# Designing a minibinder against a peroxiredoxin

Target, a thioredoxin-dependent peroxiredoxin from Acidobacteriota (possibly one domain of it): MLFAAALAALSLSAAGLKPGMAAPSFSAQDQNGRTVKLADFAGKSTVVLYFYPKDDTPGCTKEACSLRDGFAAIQAKGAVILGVSADDVASHAAFAEKYHLPFPILADPGHAIIDAYGVRMPVMGIAKRVTFIIGRDGVIREILSDVKAAEHDQQVLKALASL

Starting design, a helical minibinder of 75 residues: MSDEELMRLLQAAALEMEEMVERMRRQGMSIPDMRRELEALRRRYEDIPSEDFDDLADVALDRLREEERRRRRRR

The site on the target is mostly loops. A largely hydrophobic stretch, M121 to I126, leads into the basic K128 and R129. A polar loop, K54 to T57, runs into a helix at P58 to C60, and another loop spans S145 to A149. The binder faces the site with helices 1 and 3.

All structures and shifts in binding here come from computation, with nothing measured. Each trial changes the reference, meaning the best binder so far, and is compared with it.

## Trial 1: E18D + R63K

Binder E18 (helix 1) rests on target V123 and M124, and both it and binder R63 (helix 3) hydrogen-bond to the M124 backbone. What happens when each is shortened but keeps its charge?

Prediction: The variant scores below the reference. Both hydrogen bonds disappear and the new residues only graze the loop, which suggests that charge cannot substitute for reach.

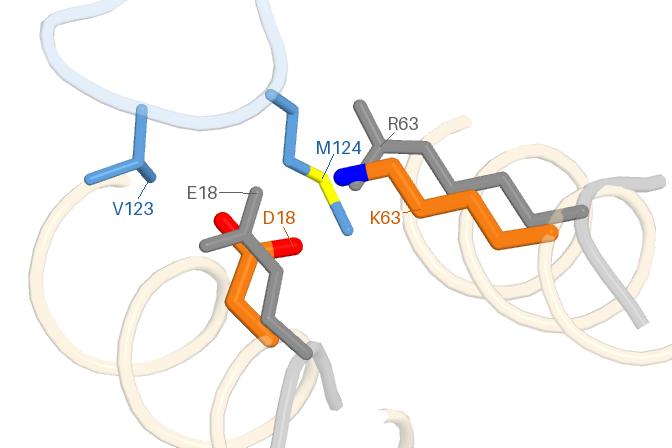
E18D + R63K beside target V123 and M124, with old side chains in gray, new ones in orange and target residues in blue. These views use one predicted model apiece and draw its polar contacts as dashes; the text goes by what most predictions agree on, which may be fewer bonds.

## Trial 2: L10M

Binder L10, in helix 1, lies against target M121. How does a more flexible methionine fare?

Prediction: Predicted affinity is about the same, and the reference stays. Contact with target M121 becomes faint, so close packing here may matter little.

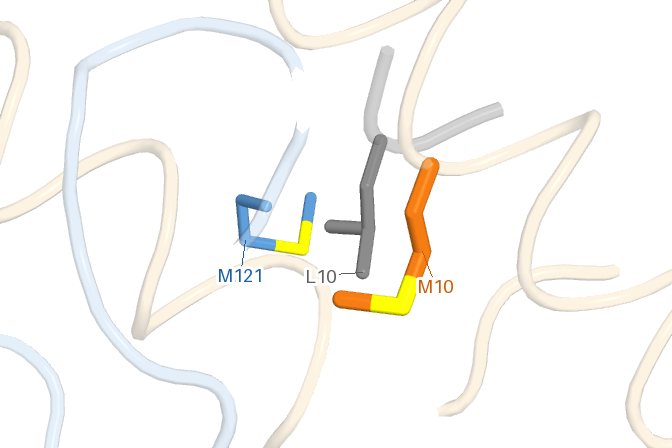
L10M next to target M121.

## Trial 3: D55I

Binder D55, in helix 3, touches target P53 and forms a salt bridge with target R129. What does a hydrophobic isoleucine do here?

Prediction: Predicted affinity falls. The binder cannot be placed reliably, so its contacts are unknown. Removing the charged partner of target R129 is a plausible cause.

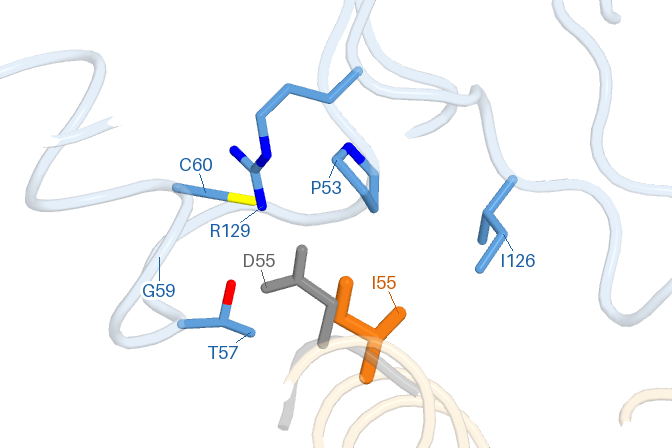
D55I among target P53, T57, G59, C60, I126 and R129.

## Trial 4: D55S

What if the same aspartate, paired with target R129, becomes a small, polar serine?

Prediction: This also scores below the reference, with no dependable binding geometry. Serine and isoleucine both lack a carboxylate, which points to a need for that group beyond mere polarity.

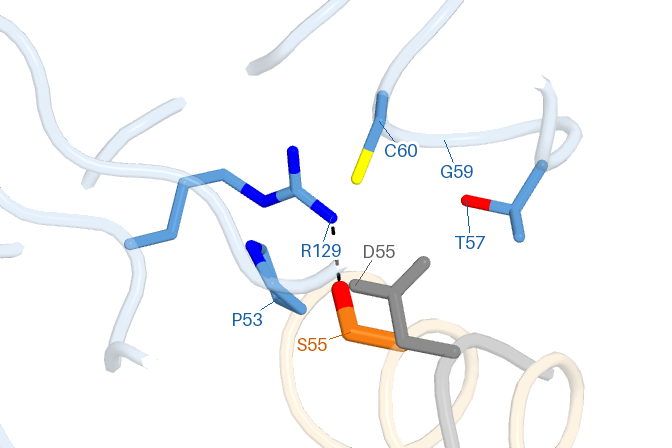
D55S among target P53, T57, G59, C60 and R129.

## Trial 5: V59W + R63F

In helix 3, binder V59 nestles against target K54, M124 and I126, while binder R63 bonds to the M124 backbone. What follows when both become aromatic?

Prediction: Predicted affinity falls sharply, and the modelled placement is uncertain. Tryptophan may crowd the valine's space, and phenylalanine cannot supply arginine's hydrogen bond. Either change could be responsible.

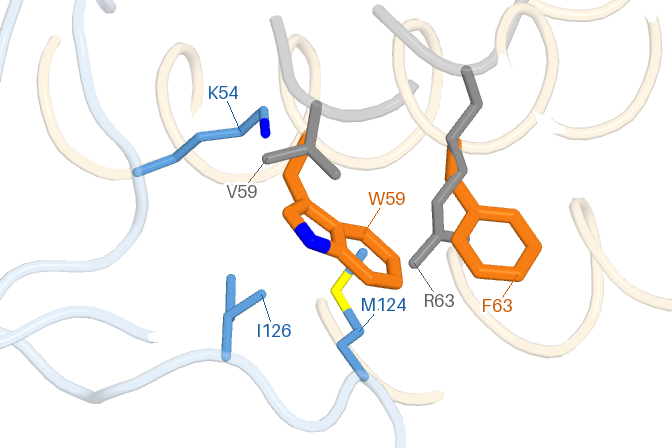
V59W + R63F with target K54, M124 and I126.

## Trial 6: Q11E + E51Y

Binder Q11 (helix 1) touches target P122, and binder E51 (helix 3) forms a salt bridge with target K62. What comes of making the first acidic and the second aromatic?

Prediction: Predicted affinity rises, and this design becomes the reference. Binder E11 contacts target M121 and P122 and hydrogen-bonds to the V123 backbone. Binder Y51 lies on target G59 and A149, bonding to the latter's backbone, and binder D55 gains contacts with target G59 and C60. These additions apparently outweigh contacts lost by binder M17 and E18, though neither change can be credited alone.

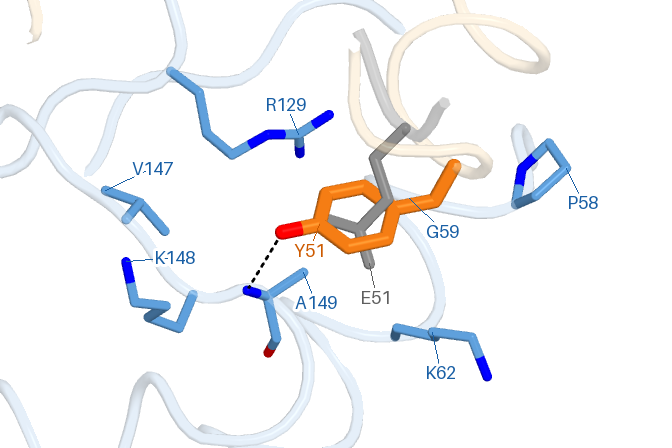
E51Y with target G59, K62, A149 and neighboring residues.

## Trial 7: L10I + R63A

Binder L10 now only brushes target M121, while binder R63 still bonds to the backbone of target M124. How do isoleucine and alanine compare?

Prediction: The pair scores far below the reference and yields no trustworthy pose. Alanine removes the arginine's reach and hydrogen bond, a likely cost, although this trial alone cannot separate the changes.

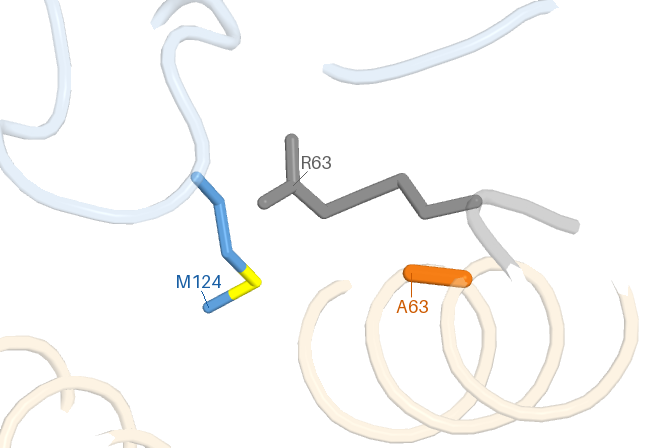
R63A beside target M124.

## Trial 8: D55G

Binder D55 now hydrogen-bonds to target T57 and the backbone of G59 and C60, while pairing with R129. What is the effect of removing its side chain?

Prediction: There is a large fall in predicted affinity, and no reliable pose. As with isoleucine and serine, the missing carboxylate is the probable cause. Glycine may also loosen helix 3.

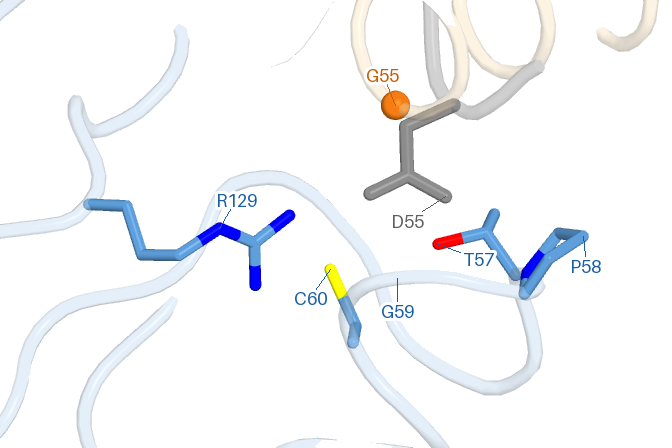
D55G among target T57, P58, G59, C60 and R129.

## Trial 9: D52S + L56A

In helix 3, binder D52 forms a salt bridge with target R129, and binder L56 skims target M121, M124 and I126. What if both shrink?

Prediction: Predicted affinity falls steeply. The complex is too uncertain to read contacts from. The cost could lie in the lost charge pair, the reduced hydrophobic bulk, or both.

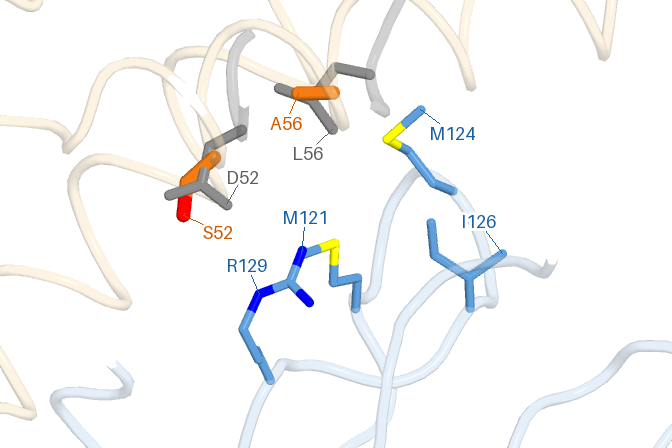
D52S + L56A with target M121, M124, I126 and R129.

## Trial 10: D58L + R63W

Binder D58, in helix 3, lightly touches target T57 and P58, and binder R63 holds the backbone of target M124. How does a hydrophobic pair fare?

Prediction: It scores below the reference. Binder L58 settles on target T57 and P58, but binder W63 only grazes target V123 and M124, without the hydrogen bond. The binder shifts, rearranging helix 1 contacts. The added packing seems insufficient to offset these disturbances.

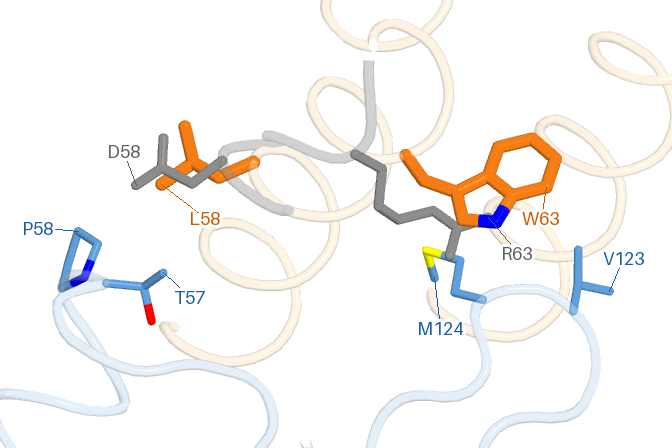
D58L + R63W with target T57, P58, V123 and M124.

## Trial 11: L15F + D52T

Binder L15, in helix 1, leans on target V123, and binder D52 pairs with target R129. What do phenylalanine and threonine do in their places?

Prediction: Predicted affinity falls. Neither new residue keeps a stable hold on the target, and binder E11 and Y51 lose contacts too. Removal of the D52 charge is shared with trial 9, making it a suspect, though neither trial isolates it.

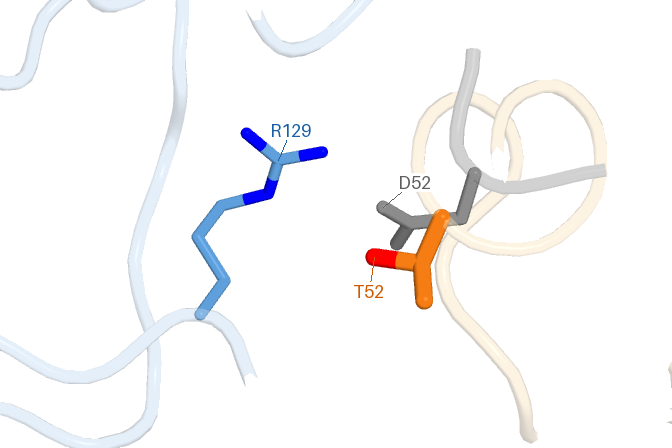
D52T beside target R129.

## Trial 12: D3S

Binder D3, early in helix 1, hydrogen-bonds to target S145. What happens with a smaller, neutral serine?

Prediction: The variant scores above the reference and replaces it. Binder S3 rests against target S145. Binder E11 trades its contacts with target M121 and V123 for a salt bridge with K128, and binder E18 regains target V123. Removing an acid near target D146 may ease repulsion and let helix 1 resettle.

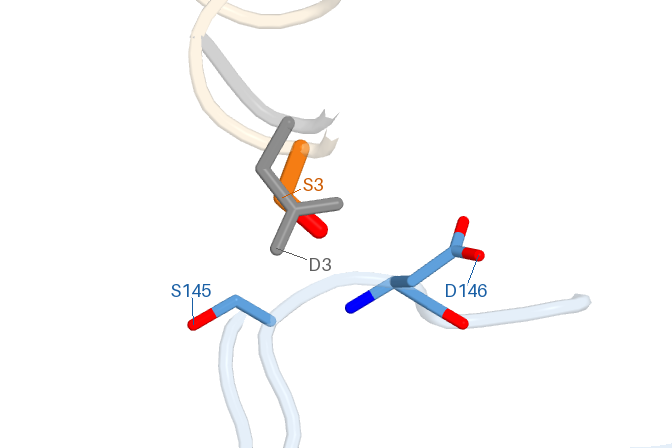
D3S beside target S145 and D146.

## Trial 13: M7F + D62R

Binder M7 (helix 1) lies against target K128, and binder D62 (helix 3) forms a salt bridge with target K54. What do an aromatic ring and a charge reversal bring?

Prediction: Predicted affinity rises, and both changes enter the reference. Binder F7 covers target K128 and V130, while binder R62 hydrogen-bonds to the backbone of target D55 and D56. Binder Y51 adds a bond to the target V147 backbone, although binder E11 loses its salt bridge. Broader packing, the new backbone bonds or both could explain the gain.

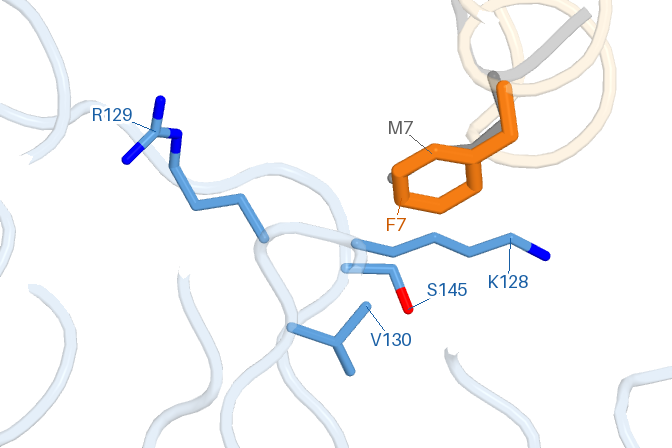
M7F with target K128, R129, V130 and S145.

## Trial 14: E18M

Binder E18 now touches target M124 without a hydrogen bond. How does an uncharged methionine compare?

Prediction: It scores about level with the reference, which is retained. Binder M18 keeps the contact, and binder L56 also meets target M124. Charge at position 18 appears dispensable in this setting.

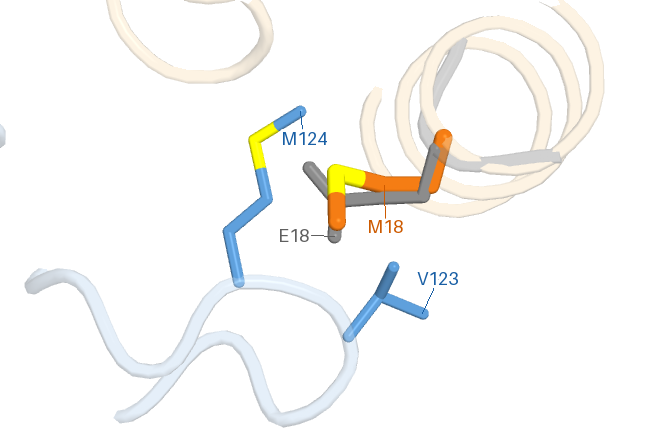
E18M beside target V123 and M124.

## Trial 15: L10I + L15R

Binder L10 and L15 sit against target M121 and V123, respectively. What if they become isoleucine and arginine?

Prediction: Predicted affinity holds roughly steady, so the reference stays. Both contacts persist, arginine perhaps using its aliphatic stem, while binder A14 loses touch with target V123. Tolerance of L10I here suggests that R63A drove the fall in trial 7.

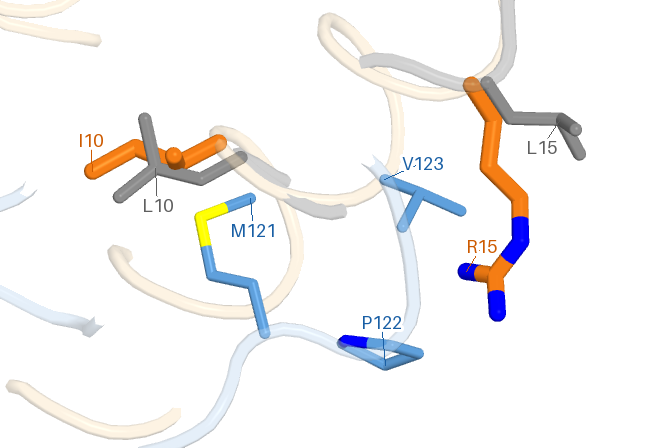
L10I + L15R with target M121, P122 and V123.

## Trial 16: D58A

Binder D58 now rests on target T57. What does trimming it to alanine do?

Prediction: Predicted affinity is essentially unchanged, and the change is not kept. Binder A58 still reaches target T57, with some reshuffling of helix 1 contacts, so this carboxylate probably contributes little.

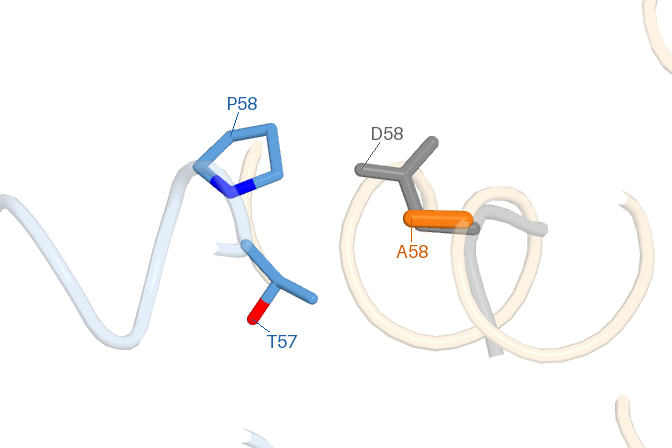
D58A beside target T57 and P58.

## What the target wants from a binder

The best design comes from trial 13. It carries D3S + M7F + Q11E + E51Y + D62R, and its predicted affinity is far above that of the start.

Final sequence: MSSEELFRLLEAAALEMEEMVERMRRQGMSIPDMRRELEALRRRYEDIPSYDFDDLADVALRRLREEERRRRRRR

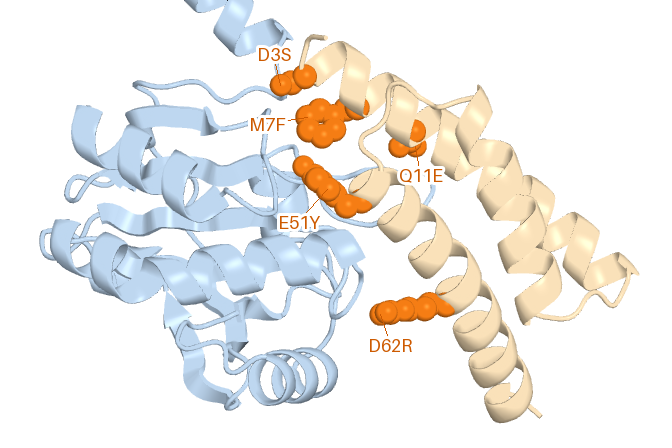
The final complex, with the target in pale blue, the binder in pale orange and side chains that differ from the start as orange spheres.

The predictions most clearly favor aspartate at binder position 55, where it engages target T57, the G59 and C60 backbone, and R129. They also support an acid at binder position 52, facing target R129, and arginine at binder position 63, reaching the target M124 backbone, though this evidence comes from paired changes.

Around that core, the favored binder has a small, neutral residue at position 3, near target S145. It places F7 against target K128 and V130, Y51 against target G59 and A149, and R62 along the backbone of target D55 and D56. These three and binder E11 arrive in pairs, so their separate contributions are unknown. Binder positions 10, 15, 18 and 58 appear more permissive.

The predictions argue against replacing binder D55 with a neutral residue, and against the tested combinations that remove binder D52 or R63, including those that shrink L56 or put tryptophan in place of the compact V59.